The target is a DUF3630 family protein from Chitinophagaceae, possibly a single domain of it. Its site spans several strands and neighboring loops, where aromatic side chains lie among acidic ones.

Target sequence: MNPTLRNHVGYNEAVLDDDASYEKFHRWADVIADKLKISFTKKLDDFEALYWDFIYKGTALTLSFNIFNGISVFPSLEEKSEHFENAAIAELVDALKDADPGEA

Starting binder, a nanobody: QVQLVESGGGLVQAGGSLRLSCAASGSISGFQLIGWYRQAPGKQRELVATILNNGHTSYADSVKGRFTISRDNAKNTVYLQMNSLKPEDTAVYYCRHVVLEDDEQHAYWGQGTQVTVSS

In silico complex, binder last:
Amino acid sequence: MNPTLRNHVGYNEAVLDDDASYEKFHRWADVIADKLKISFTKKLDDFEALYWDFIYKGTALTLSFNIFNGISVFPSLEEKSEHFENAAIAELVDALKDADPGEA
Amino acid sequence: QVQLVESGGGLVQAGGSLRLSCAASGSISGFQLIGWYRQAPGKQRELVATILNNGHTSYADSVKGRFTISRDNAKNTVYLQMNSLKPEDTAVYYCRHVVLEDDEQHAYWGQGTQVTVSS
Repeated sequence: MNPTLRNHVGYNEAVLDDDASYEKFHRWADVIADKLKISFTKKLDDFEALYWDFIYKGTALTLSFNIFNGISVFPSLEEKSEHFENAAIAELVDALKDADPGEA
Repeated sequence: QVQLVESGGGLVQAGGSLRLSCAASGSISGFQLIGWYRQAPGKQRELVATILNNGHTSYADSVKGRFTISRDNAKNTVYLQMNSLKPEDTAVYYCRHVVLEDDEQHAYWGQGTQVTVSS
């Protein structure tokens, strides 16, 4: 499965799976940690929602699962620099090309 | 310590609109997830809408296109604009803040505000 980009005003979002589960989230977290050589810095686990922060290419990003929106990655900070955040998201999409988190 | 005060509930005719507010006392630092939940009589409490501190939002399918969650950081207040209300939207609405401070997760609930939509 290949990540896709979704454009917002001021930032891009990497969509990993539109229809996802808790199990797929954890598999994507493992793939991201391994392929991008990162560790998750802050984890917020709430009712049917997971938001785990990490740093990639000097940019704060969030791996997101929500029962409404599936699994995606987007910039963590409200004050965003389009250059850094968009570049990091684009590099993330390329680095995760052909990644296979497995079946949930 | 955080206290949440909801307001804006009431009785409204089907097709009408209401705007709920959830004001938080004090400063909140760290990562925040803010949501509106609702509970109808005899039903489980359900998530309606969420907003992250970075402005990213999500909605239950049953309210998508009709409800809008928003945040005013200067006022420490989150809103739920509810348009095209239906009798099935009748419930007590609760706001919830989830914060992560010093790697400890804390959650706070408001007391709830009643929304009643008559046909």

Residues are numbered sequentially along each chain, not by an antibody scheme, and CDR1 to CDR3 are the nanobody's binding loops. Every interface here is modelled, and every effect on binding is predicted rather than measured.

## Design 1

Binder Tyr59 grazes target Phe68, while in CDR3, Val98 and Leu100 rest on target Leu44 and Lys42. Would Tyr59 to Phe, Val98 to Leu and Leu100 to Val be a gain or a loss for binding?

A predicted loss, so the starting nanobody remains the working design. Leu98 adds contact with target Asp46, but the shorter Val100 leaves Lys42, which may outweigh it.

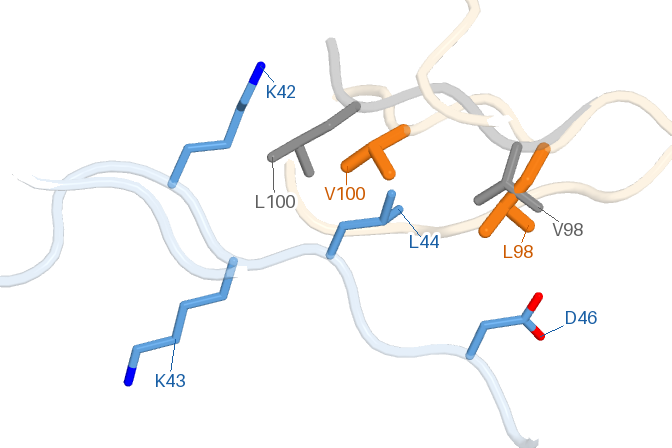
Val98 to Leu and Leu100 to Val near target Lys42, Leu44 and Asp46, with old side chains gray, new ones orange and target residues blue. These views use one predicted model apiece and draw its polar contacts as dashes; the text counts only contacts that most of the models share.

## Design 2

In CDR2, His56 hydrogen-bonds to target Tyr11 and touches Phe74, and binder Thr57 brushes target Asn69. Would the nanobody bind better or worse after His56 to Trp, Thr57 to Lys and Val98 to Ile?

Worse, by prediction. Trp56 spreads over target Tyr11, Glu13 and Phe74 without that hydrogen bond, and Ile98 shifts from target Leu44 to Asp46. Either could be costly.

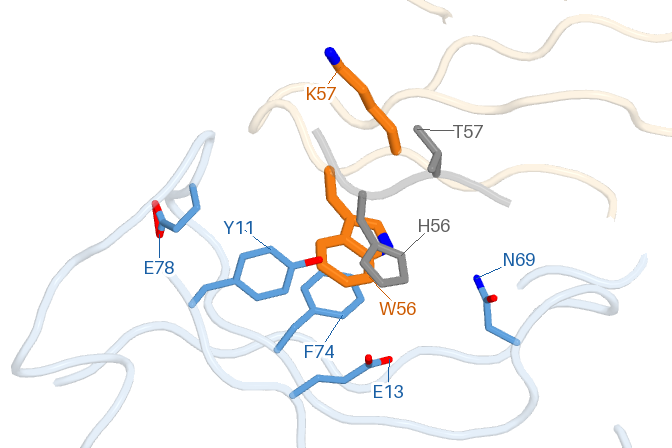
His56 to Trp and Thr57 to Lys near target Tyr11, Asn69 and Phe74.

## Design 3

Phe31 in CDR1 lies against target Leu44 and Tyr51, and Leu52 in CDR2 against target Tyr51 and Phe74. Is binding gained or reduced with Phe31 to Met, Leu52 to Pro and Thr57 to Pro?

Neither; predicted binding is about unchanged, and the working design stays. Met31 keeps both contacts and Pro52 keeps target Tyr51, perhaps preserving enough nonpolar packing.

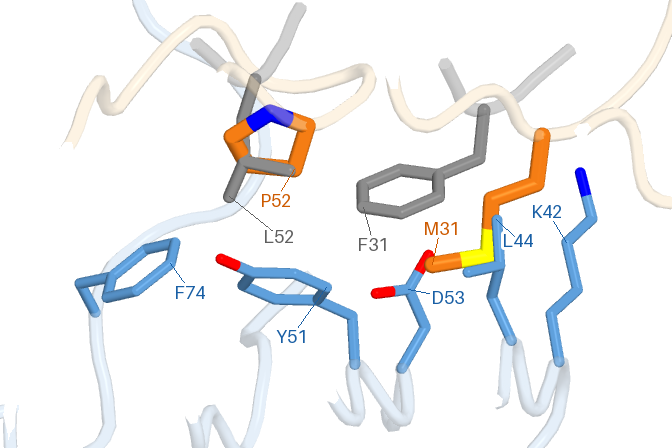
Phe31 to Met and Leu52 to Pro near target Leu44, Tyr51 and Phe74.

## Design 4

Binder Ser58 hydrogen-bonds to target Asn66 and touches Phe68. Arg96 in CDR3 forms a salt bridge with target Asp46 and leans on Phe47. Would a design with Ser58 to His and Arg96 to Ser outcompete the working design?

No, it is predicted to lose badly. No reliable binding arrangement emerges, so blaming the missing salt bridge is only an inference.

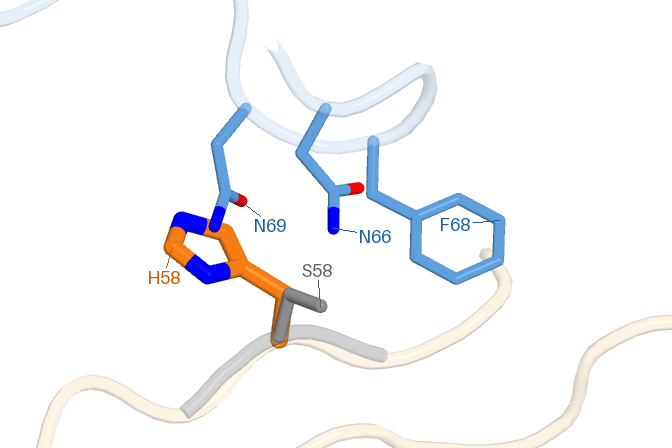
Ser58 to His, overlaid on the earlier pose, near target Asn66 and Phe68.

## Design 5

Binder Phe31 covers target Leu44 and Tyr51, while binder Ile34 has no lasting contact. Would Phe31 to Arg and Ile34 to Ala be a gain or a loss?

A predicted gain, and both enter the working design. Arg31 still touches target Leu44, adding a salt bridge to Asp53 and a hydrogen bond to Thr62. Its long stem and charged tip seem suited to this mixed patch, though Ala34 may contribute.

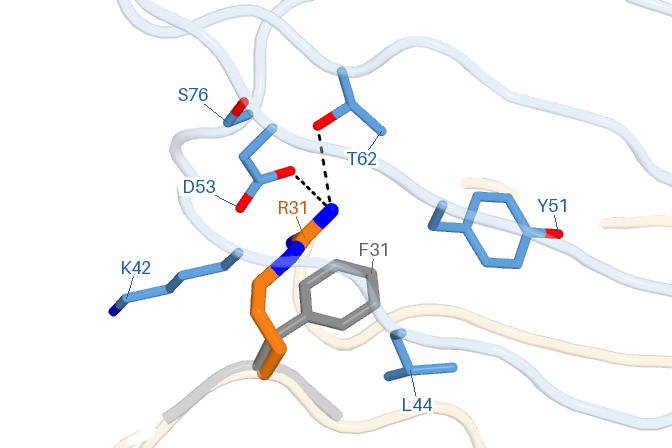
Phe31 to Arg near target Leu44, Asp53 and Thr62.

## Design 6

Binder Arg31 pairs with target Asp53, and binder Asn54 hydrogen-bonds to the backbone of target Pro75. Would binding be better or worse after Arg31 to Phe, Ala34 to Val and Asn54 to Gly?

Neither; it is expected to be similar, and none is kept. Phe31 finds no stable contact, but Gly54 bonds backbone to backbone with target Glu78, possibly offsetting the lost salt bridge.

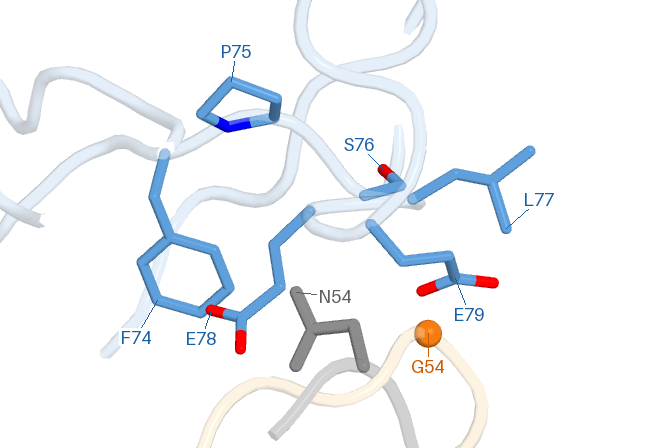
Asn54 to Gly near target Pro75 and Glu78.

## Design 7

Binder Leu33 touches target Leu44, Asp46 and Tyr51, and binder Leu52 touches target Tyr51 and Phe74. Is binding gained or reduced with Leu33 to Ile and Leu52 to Tyr?

Neither, as computed, so the working design stands. Tyr52 hydrogen-bonds to target Asp53, but Ile33 leaves target Asp46 and binder Arg31 loses its bond to target Thr62, apparently an even trade.

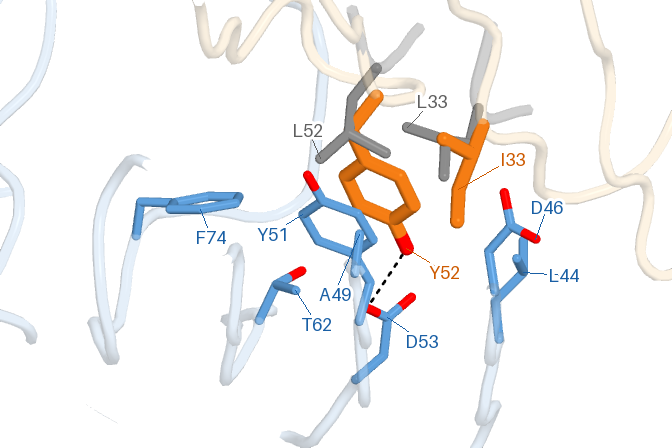
Leu33 to Ile and Leu52 to Tyr near target Tyr51, Asp53 and Phe74.

## Design 8

Binder Asn53 skims target Glu78, while binder Asn54 and His56 hydrogen-bond to target Pro75 and Glu13. Would a design with Asn53 to Arg, Asn54 to Leu and His56 to Phe outcompete the working design?

Plausibly not; they are modelled as evenly matched, and nothing is kept. Arg53 meets target Phe74 and Glu78, Leu54's backbone bonds to that glutamate, and Phe56 meets target Tyr51 and Phe74. These may simply replace the lost hydrogen bonds.

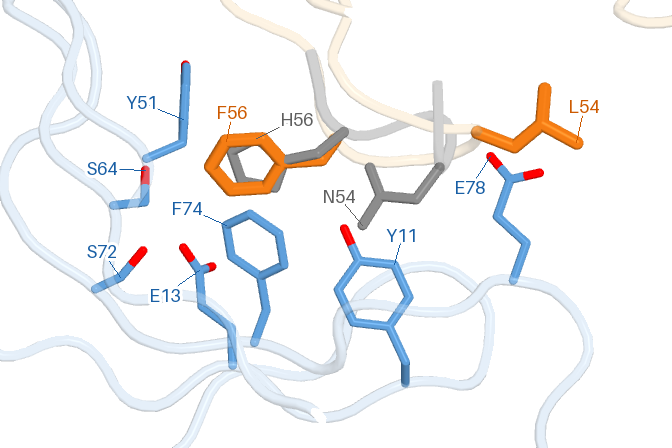
His56 to Phe and Asn54 to Leu near target Tyr51, Phe74 and Glu78.

## Design 9

Binder Leu52 sits on target Tyr51 and Phe74, binder Tyr59 grazes target Phe68, and binder Arg96 pairs with target Asp46. Would Leu52 to Asp, Tyr59 to Trp and Arg96 to Leu be a gain or a loss?

A large predicted loss, with no trustworthy complex to inspect. Placing a charge against aromatic rings and removing a salt bridge are both plausible causes.

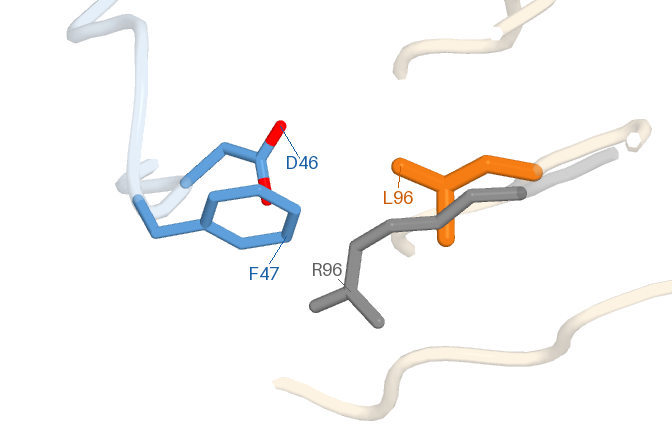
Arg96 to Leu near target Asp46 and Phe47.

## Design 10

Binder Arg31 and Arg96 pair with target Asp53 and Asp46, while binder Leu52 covers target Tyr51 and Phe74. Would the nanobody bind better or worse after Arg31 to Phe, Leu52 to Phe and Arg96 to Tyr?

Far worse, by prediction, and its placement is uncertain. Aromatic rings probably cannot stand in for both positive charges on this acidic surface.

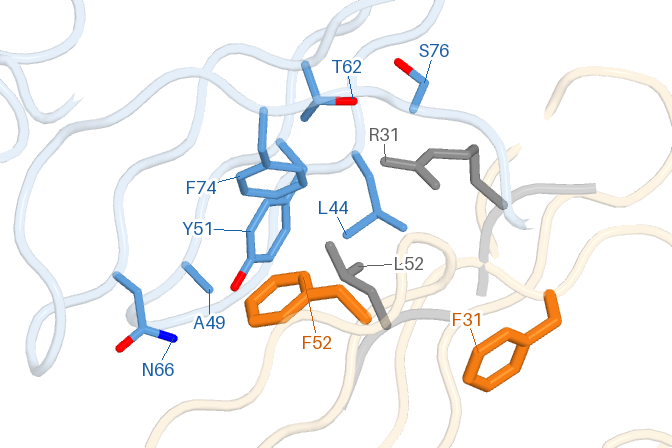
Leu52 to Phe and Arg31 to Phe, overlaid on the earlier pose, near target Leu44, Tyr51 and Phe74.

## Design 11

Binder Arg31 and Leu33 share target Leu44, and Asp103 in CDR3 just reaches target Thr41. Is binding gained or reduced with Arg31 to Leu, Leu33 to Tyr and Asp103 to Gly?

Greatly reduced, as modelled. Leu31 and Gly103 hold no contacts, and Tyr33 lies on target Asp46, Ala49 and Tyr51. Binder Arg96 comes off target Phe47, suggesting that the bulkier tyrosine disturbs nearby packing.

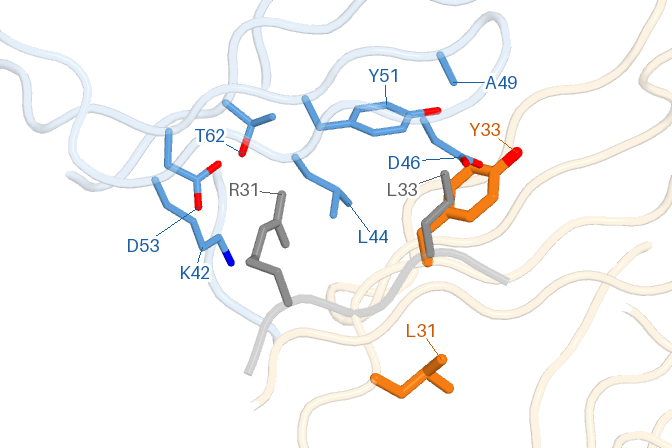
Leu33 to Tyr and Arg31 to Leu near target Asp46, Tyr51 and Asp53.

## Design 12

Binder Asn54, Ser58 and Gln105 hydrogen-bond to target Pro75, Asn66 and Asp45, respectively. Would a design with Asn54 to Asp, Ser58 to Ile and Gln105 to Pro outcompete the working design?

No, it is expected to fall far behind, and it cannot be placed reliably. None of the new side chains can donate a hydrogen bond, which may be why.

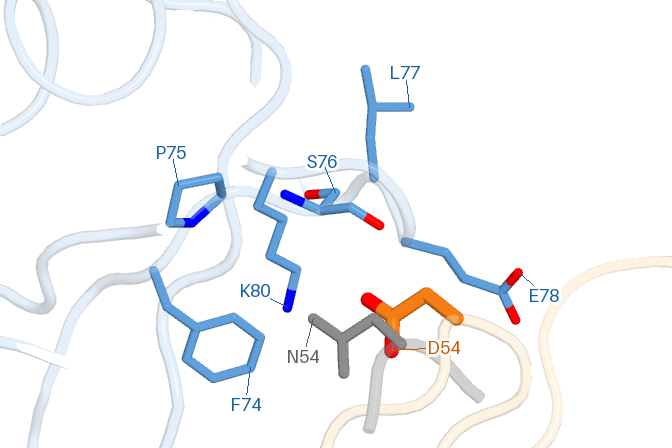
Asn54 to Asp near target Pro75 and Glu78.

## Design 13

Binder Leu52 touches target Tyr51 and Phe74, and the next two binder residues meet target Glu78 and Pro75. Would Leu52 to Ala, Asn53 to Asp and Asn54 to Asp be a gain or a loss?

A predicted loss. Ala52 hardly reaches target Tyr51, and Asp54 rests on target Leu77 without the old hydrogen bond. Thinner packing and repulsion from target Glu78 are likely contributors.

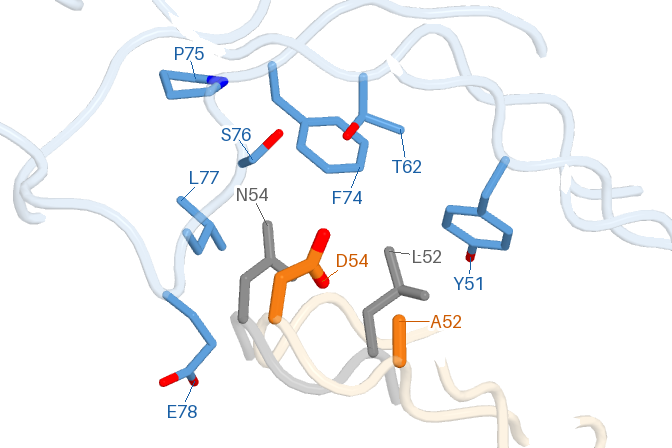
Asn54 to Asp and Leu52 to Ala near target Tyr51, Leu77 and Glu78.

## Design 14

Binder Leu52 and His56 share target Phe74, and binder Asn54 bonds to target Pro75. Would binding be better or worse after Leu52 to Ile, Asn54 to Gly and His56 to Val?

Better, as computed, and all three join the working design. Ile52 and Val56 touch target Phe74 and Glu78, the CDR2 backbone hydrogen-bonds to target Glu78 and Glu79, and binder Arg31 gains a salt bridge to Glu78. Smaller side chains and a flexible glycine may let the two loops fit closely.

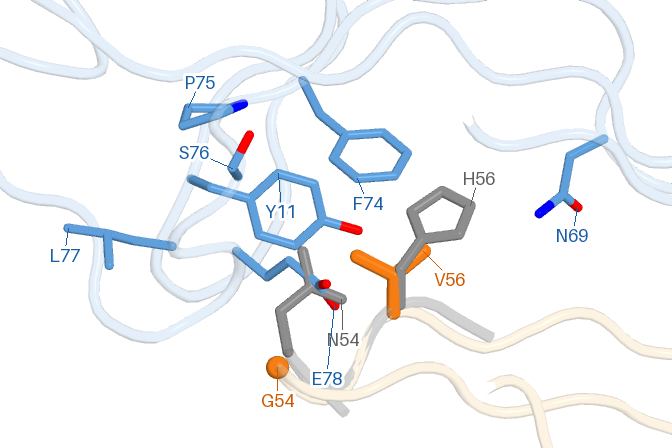
His56 to Val and Asn54 to Gly near target Tyr11, Phe74 and Glu78.

## Design 15

Binder Thr50 hydrogen-bonds to target Asn66, and binder Asn53 skims target Glu78. Is binding gained or reduced with Thr50 to Ala and Asn53 to Asp?

Reduced, by prediction. Ala50 loses the bond, Asp53 only brushes target Ser76, and target Glu78 parts from binder Arg31 and Ile52. The added negative charge may repel this acidic loop.

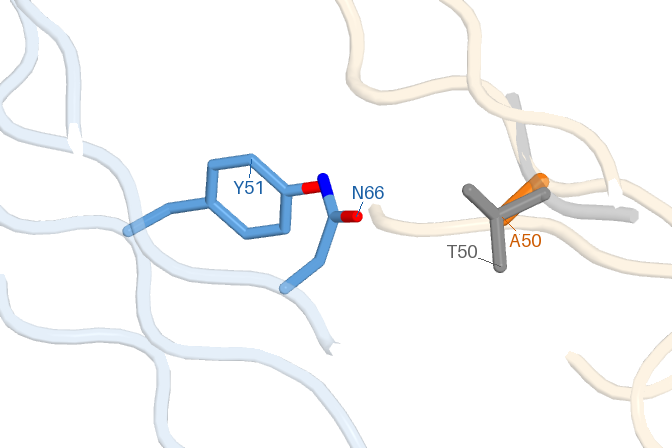
Thr50 to Ala near target Tyr51 and Asn66.

## Design 16

Binder Gln32 grazes target Leu44, binder Val98 touches target Leu44 and Asp46, and binder Ala107 has no stable contact. Would a design with Gln32 to Asn, Val98 to Ala and Ala107 to Ser outcompete the working design?

Yes, it is predicted to, and it takes over. Ser107 hydrogen-bonds to target Asp46, which Ala98 still touches, and binder Leu33 and Leu47 reach target Phe47. A new hydroxyl and less bulk may together improve the fit.

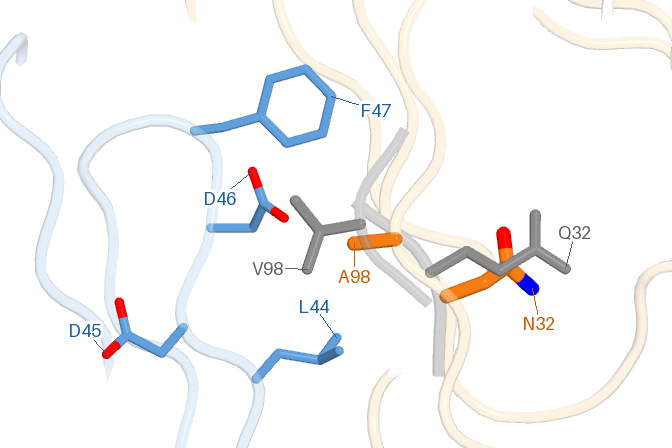
Val98 to Ala and Gln32 to Asn near target Leu44, Asp46 and Phe47.

## Design 17

Binder Ala34 brushes target Phe47, and binder Val56 nestles among target Tyr11, Phe74 and Glu78. Would Ala34 to Phe and Val56 to Phe be a gain or a loss?

A computed loss. Phe56 adds target Glu13 and Tyr51, but binder Gly54 loses its backbone bonds to target Glu78 and Glu79. The ring, tolerated in design 8, may crowd this remodelled loop, although Phe34 could also matter.

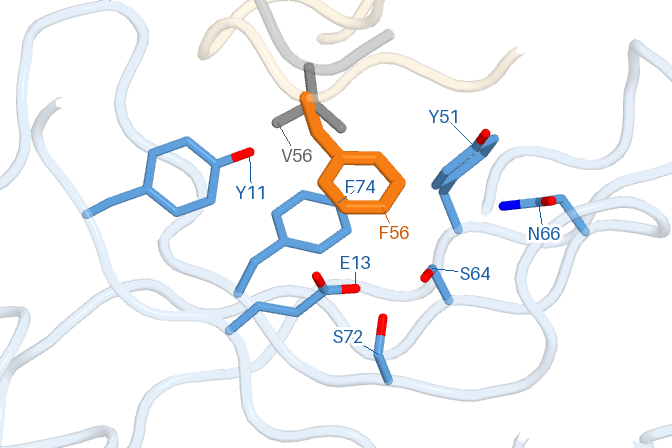
Val56 to Phe near target Tyr11, Tyr51 and Phe74.

## Design 18

In CDR3, Asp102, Glu104 and His106 have no lasting target contact. Would the nanobody bind better or worse after Asp102 to Gly, Glu104 to Tyr and His106 to Thr?

Worse, by prediction. The new residues also stay clear, so their contacts offer no explanation. Elsewhere, binder Leu33 and Leu47 lose target Phe47.

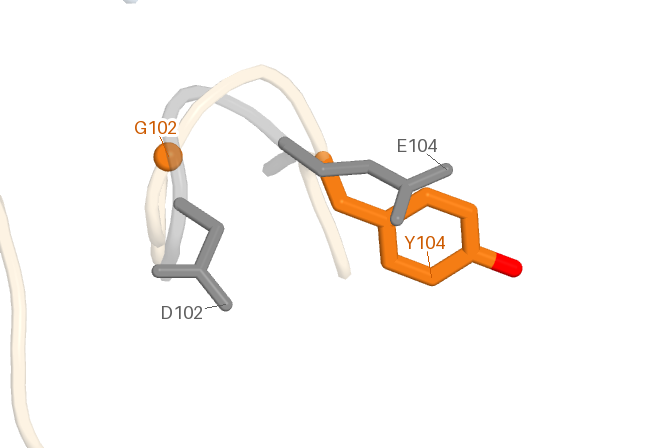
Asp102 to Gly and Glu104 to Tyr, with no target residue close enough to draw.

## What the predictions favor

Design 16 is the best overall and is predicted to bind far better than the start. It combines the substitutions of designs 5, 14 and 16 in a confidently modelled interface.

Final sequence: QVQLVESGGGLVQAGGSLRLSCAASGSISGRNLAGWYRQAPGKQRELVATIINGGVTSYADSVKGRFTISRDNAKNTVYLQMNSLKPEDTAVYYCRHAVLEDDEQHSYWGQGTQVTVSS

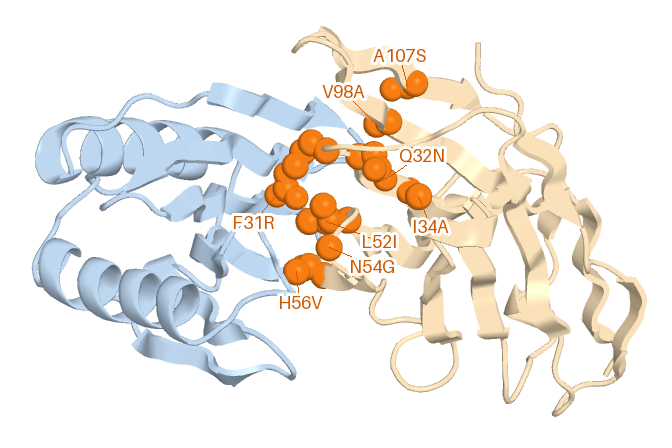
The final complex, with the target pale blue, the binder pale orange and substituted side chains as orange spheres.

The predictions favor nonpolar packing bordered by complementary charge. Binder Leu33, Tyr37, Leu47 and Thr50 surround target Phe47, while the branched Ile52 and Val56 cover target Tyr51, Phe74 and Tyr11. Binder Arg96 pairs with target Asp46, supported by hydrogen-bond donors at binder positions 105 and 107 and a small residue at 98. Binder Arg31 suits target Asp53 and Glu78, though it appears more replaceable, and binder Gly54 offers its backbone to target Glu78 and Glu79.

They disfavor designs that replace binder Arg96 or Ser58, put aspartate at binder positions 52 to 54, or put tyrosine at 33. Designs with phenylalanine or tryptophan at 56 bring no predicted gain. Because every substitution comes with others, these preferences describe combinations more securely than single residues.